User: The target is the thioesterase/thiol ester dehydrase-isomerase of Rhizoclosmatium globosum.

Target sequence: MDANQHINNAKYLSYVETAQVQYLETIRSQQTDDSMASMISIVKKHVVQYKFPVTYPDKVSIGVKTDAKTIKAGQLDLICMIVSHKHKMVVCEVRTLLVAFDLRTNRKANMSPEFLRVLEQWEQCVDSDWRLAVEEKAQL

Starting binder: MKKRKLTKKEKEDIKEAFKIMIEYIEGTELEDFSNMDFIQYAYTDKEGKEHPINLFQKDLKKLQ

Folding the sequences together gives this model.
Amino acid sequence: MDANQHINNAKYLSYVETAQVQYLETIRSQQTDDSMASMISIVKKHVVQYKFPVTYPDKVSIGVKTDAKTIKAGQLDLICMIVSHKHKMVVCEVRTLLVAFDLRTNRKANMSPEFLRVLEQWEQCVDSDWRLAVEEKAQL
Amino acid sequence: MKKRKLTKKEKEDIKEAFKIMIEYIEGTELEDFSNMDFIQYAYTDKEGKEHPINLFQKDLKKLQ
């Protein structure tokens, strides 16, 4: 990476991977059934859209969510966005295809019903006043 | 993973990021970014140092 000019494109993926791992591990930590310990998600594909170069100095924030419309028995898409605070915009968007995999059998698997239920509950935990609270603070 | 206490500036930056992401999604086919389950606040300074922050939407409500 050229530290004097722009963040390397590979660095964007590094940020995204870190955020995705934390997201998935937090969802898995909400499960009560340890029998799924051998079931993992494998990244099959990333589709990356680089929107704007980030230059030093800057601060970035990364958001992760599941695209609920893509949930199937053995796969789903994650949507990630990187925000530059200097430029005040989304600078990178990544769509990631995750596939469930069973390490004991080394084969594709279905996601457990418990994982999907926790994921859907987590994704539906929406504070309807969230946008209003953000807008009120920004006006102050 | 060990969480640390967020500074006032970090909390404000995270809320700004949510606003920007929500506005971005409303202009796209991703119609419902109603839940940002994880924010990692990383930045690069001229020395290349990064400061990751791991938050979920539940934790973000506690910032209010």

Expert: The structures and binding effects that follow may be plausible, but all are computed rather than measured.

User: The first round is S34→A, in a binder loop where the serine has no lasting target contact. What happens?

Expert: Predicted affinity is essentially unchanged, so the starting design remains the incumbent. Alanine only grazes target W130 and R131, probably too lightly to matter.

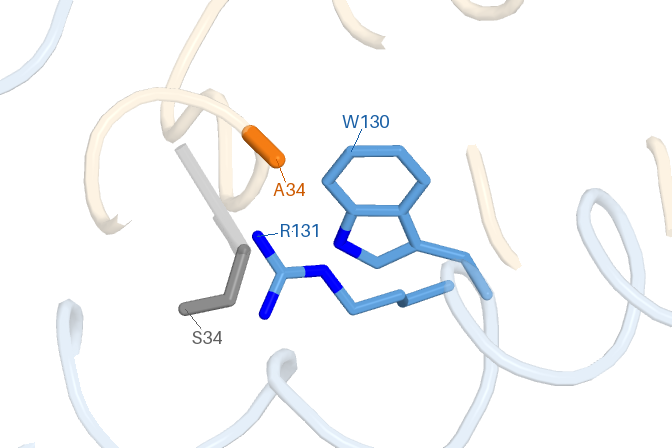
S34→A near target W130 and R131, with the old binder overlaid on the new pose (old side chain gray, new orange, target residues blue). The close-ups each come from a single predicted structure, whose polar contacts are dashed; the discussion ignores those that don't recur across predictions.

User: What about Y43→F + T44→I, in the binder's first strand? Y43 rests on target K59, while T44 touches target Y56 and pairs its backbone with D58.

Expert: The modelled interaction gets stronger, and this becomes the incumbent. F43 lies against target P57 and K59. I44 keeps the backbone pairing and contacts target Y15, Y56 and V60. Isoleucine suits a strand and plausibly fills this hydrophobic patch better than threonine, though either replacement could contribute.

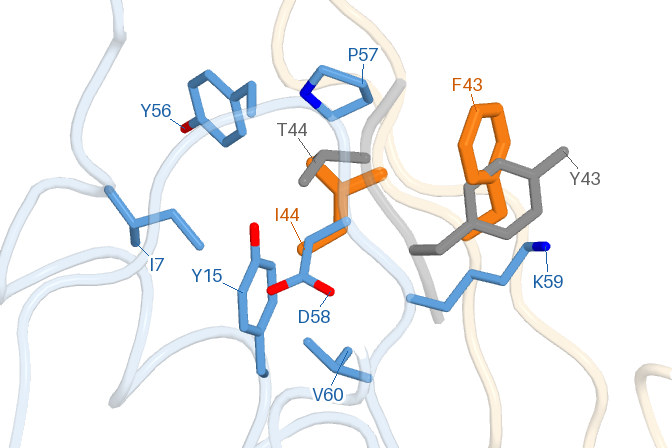
Y43→F + T44→I beside target Y15, Y56, P57, K59 and V60.

User: And I44→H, replacing the isoleucine that sits on that patch?

Expert: That is a poorer predicted binder, so I44 stays. The pose shifts, and histidine holds neither the patch nor the pairing with target D58. A flat, polar ring seems ill suited to this spot.

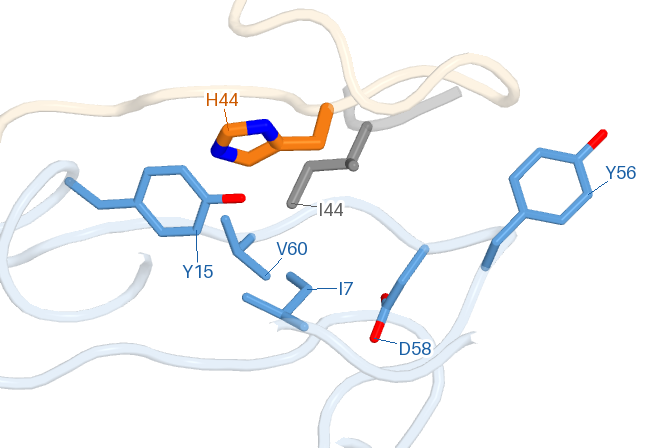
I44→H near target Y15, Y56, D58 and V60.

User: F33→K changes a binder loop residue lying against target K65, D67 and I79. How does it fare?

Expert: Predicted affinity rises, making it the new incumbent. The lysine only brushes target K65, but binder E31 gains a salt bridge to target K69, and binder D32 a backbone hydrogen bond to K65. The benefit may come from how the loop settles.

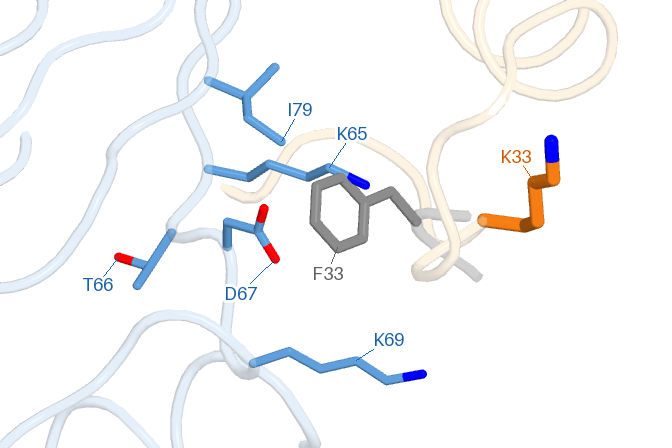
F33→K near target K65, D67, K69 and I79.

User: Next is A17→L + F56→S. A17, in the binder's helix, lightly touches target S61, V83 and H85. F56, in its second strand, contacts target T26, R131 and A133.

Expert: The variant is far less likely to bind, by the model, and is dropped. No reliable pose emerges. Leucine might crowd the helix, or serine might leave a gap where the ring was, but the effects cannot be separated.

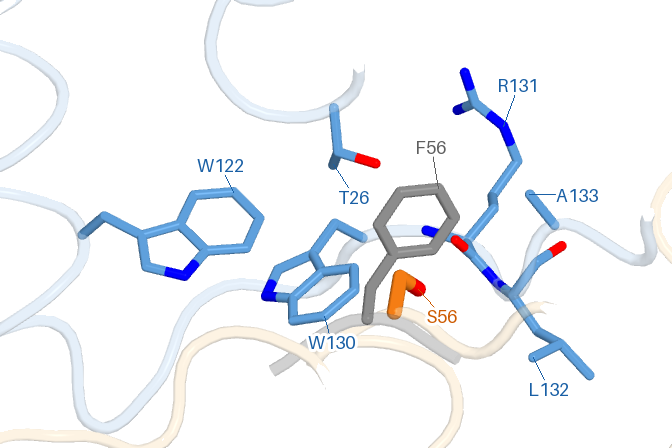
F56→S near target T26, R131 and A133, with the variant overlaid on the earlier design's pose.

User: What does E31→V do? This loop glutamate forms the salt bridge with target K69.

Expert: It is expected to reduce affinity sharply, so E31 stays. Valine touches target K65 and D67, the pose moves, and binder D32 loses its hydrogen bond to K65. The charge pair probably helps anchor the loop.

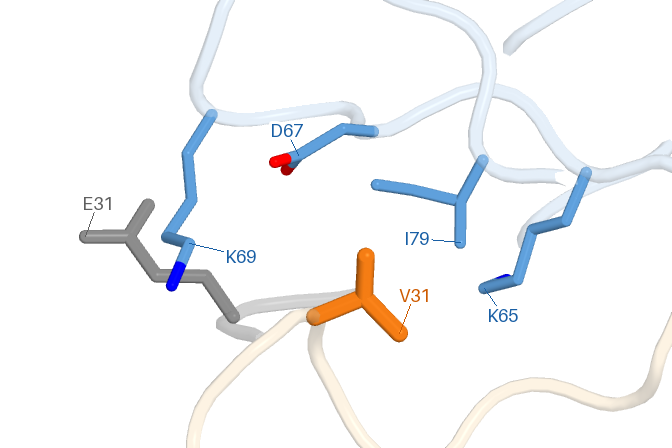
E31→V near target K65, D67 and K69, with the old binder overlaid on the new pose.

User: How about E50→L + L55→R, in the second strand? E50 touches target Y15, and L55 touches target L132.

Expert: This is a better predicted binder and takes over as incumbent. L50 contacts target Y15 and T18, while R55 meets target Q22. Leucine may cover the tyrosine's nonpolar face more comfortably than a charged side chain, though this round cannot assign credit.

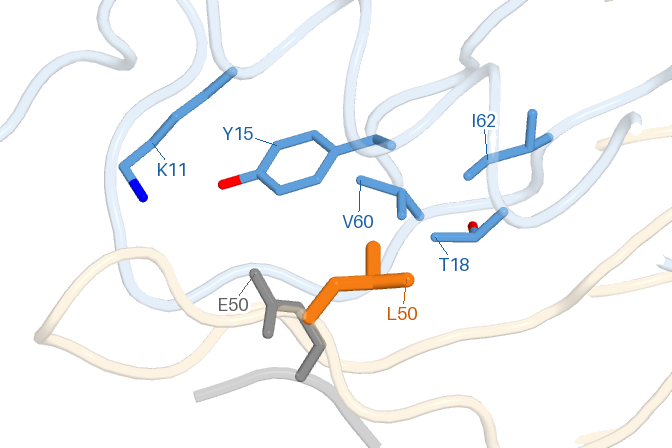
E50→L beside target Y15 and T18.

User: G48→Y puts a ring on a second-strand glycine whose backbone hydrogen-bonds to target Y15. Does it matter?

Expert: Predicted affinity holds level, and the incumbent stands. Tyrosine keeps that bond, reaches target H6, I7, T55 and Y56, and hydrogen-bonds to the Y56 backbone. The contacts don't explain why this brings no gain.

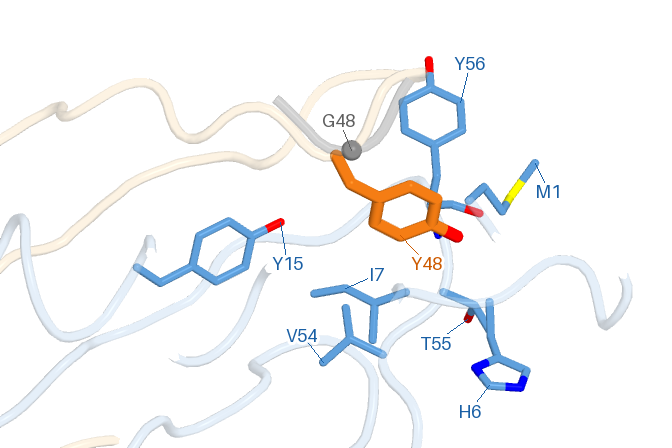
G48→Y among target H6, I7, Y15, T55 and Y56.

User: Then Q40→V + N54→I? First-strand Q40 hydrogen-bonds to target T18, touches A19 and pairs its backbone with I62. Second-strand N54 rests on target L132.

Expert: The modelled interaction is about as strong, so neither is kept. V40 retains the A19 contact and backbone pairing, and I54 skims target A133 and V134. The hydrogen bond to T18 looks dispensable.

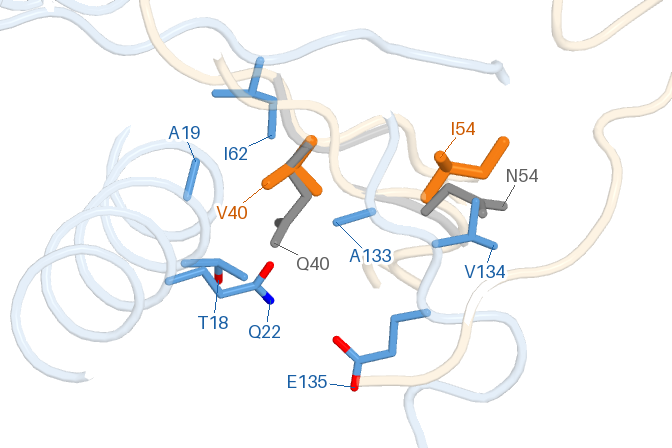
Q40→V + N54→I near target T18, A19, I62, A133 and V134.

User: Consider E29→G + F38→Y. E29 is a loop residue with no stable target contact. First-strand F38 sits against target A19, Q22, Y23 and V64.

Expert: The pair is about equally likely to bind, by the model, and is set aside. G29 also stays clear of the target. Y38 loses A19 but keeps the other contacts, suggesting either ring serves.

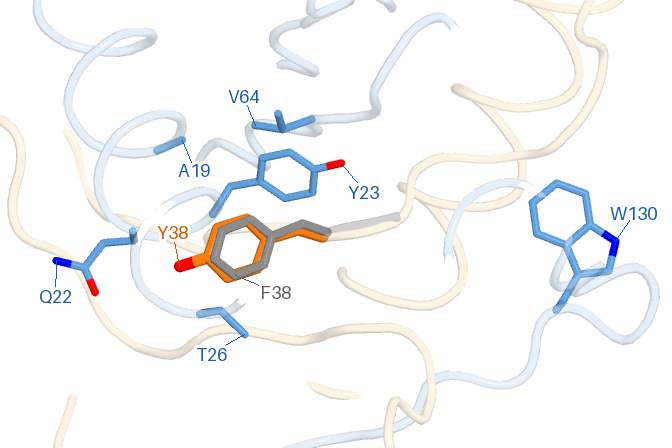
F38→Y beside target A19, Q22, Y23 and V64.

User: What of Q40→R + I44→S? Q40 contacts target T18, A19 and I62, and I44 covers target Y15, Y56 and V60.

Expert: Predicted affinity falls steeply, and the incumbent stays. The pose shifts, with R40 against target T18. Both positions keep their backbone pairing, but S44, despite a hydrogen bond to the target D58 backbone, leaves the hydrophobic patch. That fits the histidine result, although bulky arginine may share the blame.

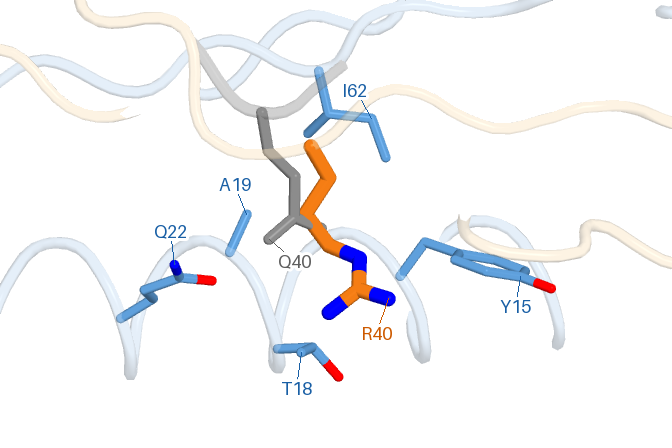
Q40→R near target T18, A19 and I62.

User: And F38→Y + K46→E? F38 occupies the site by target A19, Q22, Y23 and V64, while loop residue K46 grazes target Y56 and P57.

Expert: No real change in affinity is expected, and neither is adopted. Y38 stays against target Q22 and Y23, and E46 rests on P57. Reversing the charge seems tolerated, perhaps because these neighbours are uncharged.

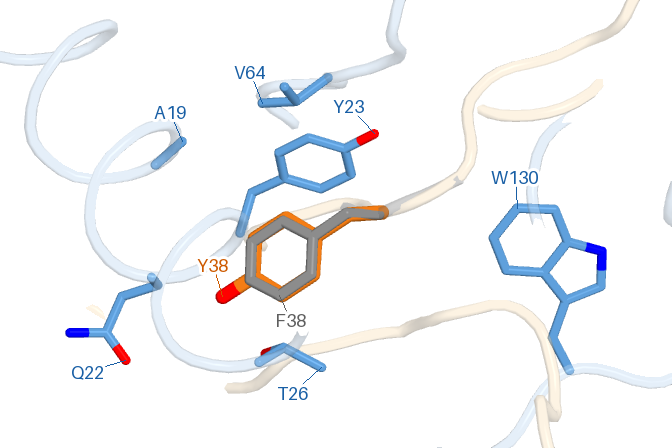
F38→Y near target Q22, Y23 and V64.

User: H51→M alters a second-strand residue that makes no consistent target contact. What follows?

Expert: The modelled interaction gets much weaker, so H51 stays. Methionine makes no steady contact either, yet the pose shifts, breaking binder E16's hydrogen bond to target H85 and binder E31's bridge to target K69. Local contacts don't explain this; the histidine might support the binder's fold.

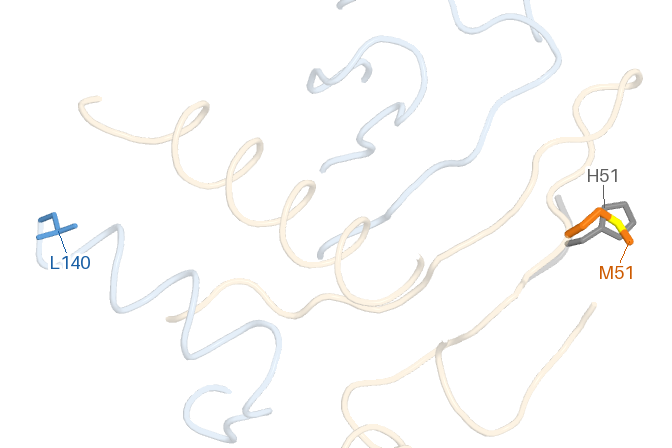
H51→M with target L140.

User: How does K3→H + Q40→S do? K3, near the binder's N-terminus, touches target E135, and Q40 hydrogen-bonds to target T18.

Expert: It is a comparable predicted binder, leaving the incumbent in place. H3 brushes target R131 and L132. S40 keeps its backbone pairing and hydrogen-bonds to target Q22 instead, so a small side chain appears sufficient.

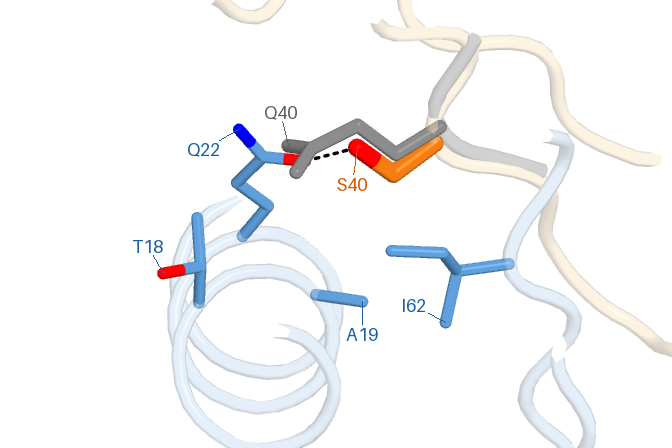
Q40→S near target T18, A19, Q22 and I62.

User: R55→L restores the original leucine where arginine touches target Q22. What is the effect?

Expert: Predicted affinity hardly moves, and R55 is retained. Leucine also contacts Q22. Since this variant differs from the previous incumbent only by E50→L, that replacement probably supplied the earlier gain.

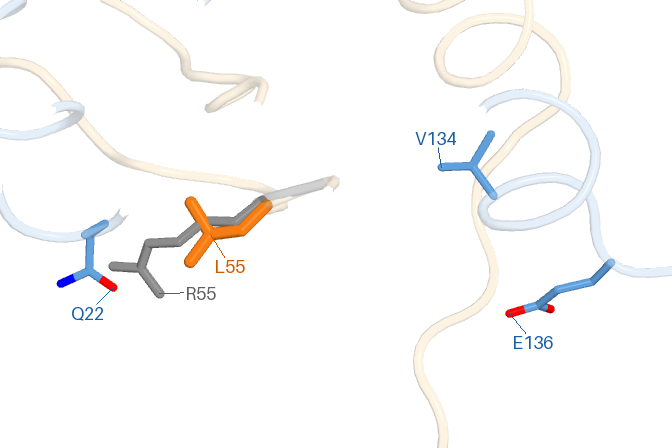
R55→L beside target Q22.

User: What about Q40→A + R55→S, shortening the side chains that reach target T18 and Q22, respectively?

Expert: The modelled interaction stays much the same, as does the incumbent. A40 keeps target A19 and the pairing with I62, while S55 just reaches Q22. Neither long side chain seems necessary.

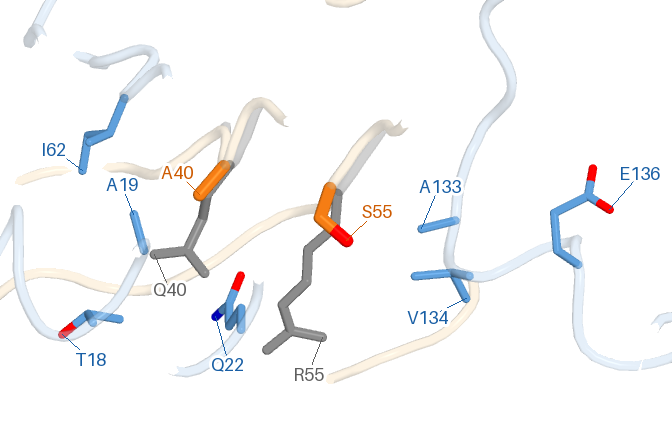
Q40→A + R55→S near target T18, A19, Q22 and I62.

User: And P52→E + K62→L? Second-strand P52 skims target E136, and K62, in the binder's tail, forms a salt bridge with target D129.

Expert: Expected affinity is about equal, so neither carries forward. E52 grazes target Q22, and L62 touches D129 without the charge pair. That bridge apparently contributes little.

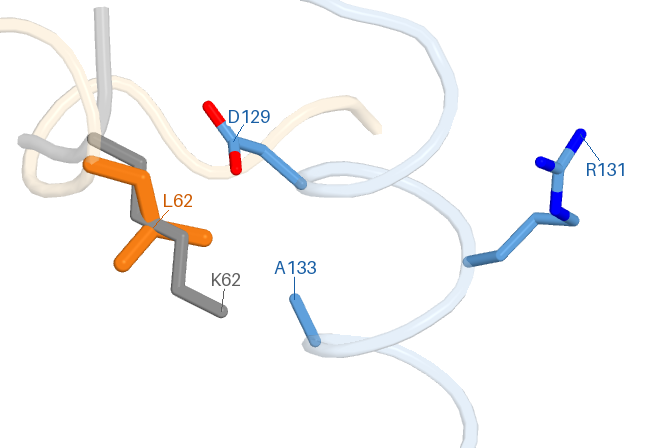
K62→L beside target D129.

User: Which design is best overall?

Expert: The one carrying F33→K + Y43→F + T44→I + E50→L + L55→R. It is a far better predicted binder than the start, with a confidently modelled interface.

Final sequence: MKKRKLTKKEKEDIKEAFKIMIEYIEGTELEDKSNMDFIQYAFIDKEGKLHPINRFQKDLKKLQ

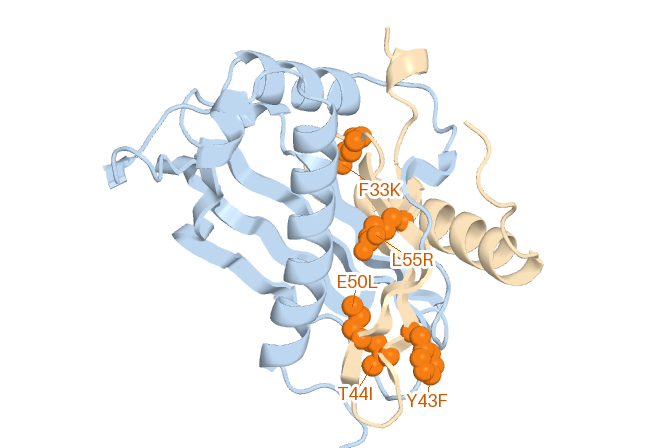
The final complex, target pale blue and binder pale orange, with side chains that differ from the start as orange spheres.

User: What does this target want from a binder?

Expert: The predictions favor a strand, binder residues 37 to 44, whose backbone pairs with target D58, V60, I62 and V64. Along it they favor an aromatic ring at 38 against target Q22 and Y23, and a hydrophobic isoleucine at 44 on target Y15, Y56 and V60. They also prefer leucine at 50 over target Y15, and an acidic residue at 31 facing target K69, with lysine rather than phenylalanine at 33.

The binder's helix sets I20, M21 and Y24 against the surface around target M81, V83 and V90, though these positions go untested. Binder positions 40 and 55 appear to accept smaller side chains. The predictions argue against polar residues at 44, removing E31's charge, methionine in place of H51, and the combinations A17→L + F56→S and Q40→R + I44→S.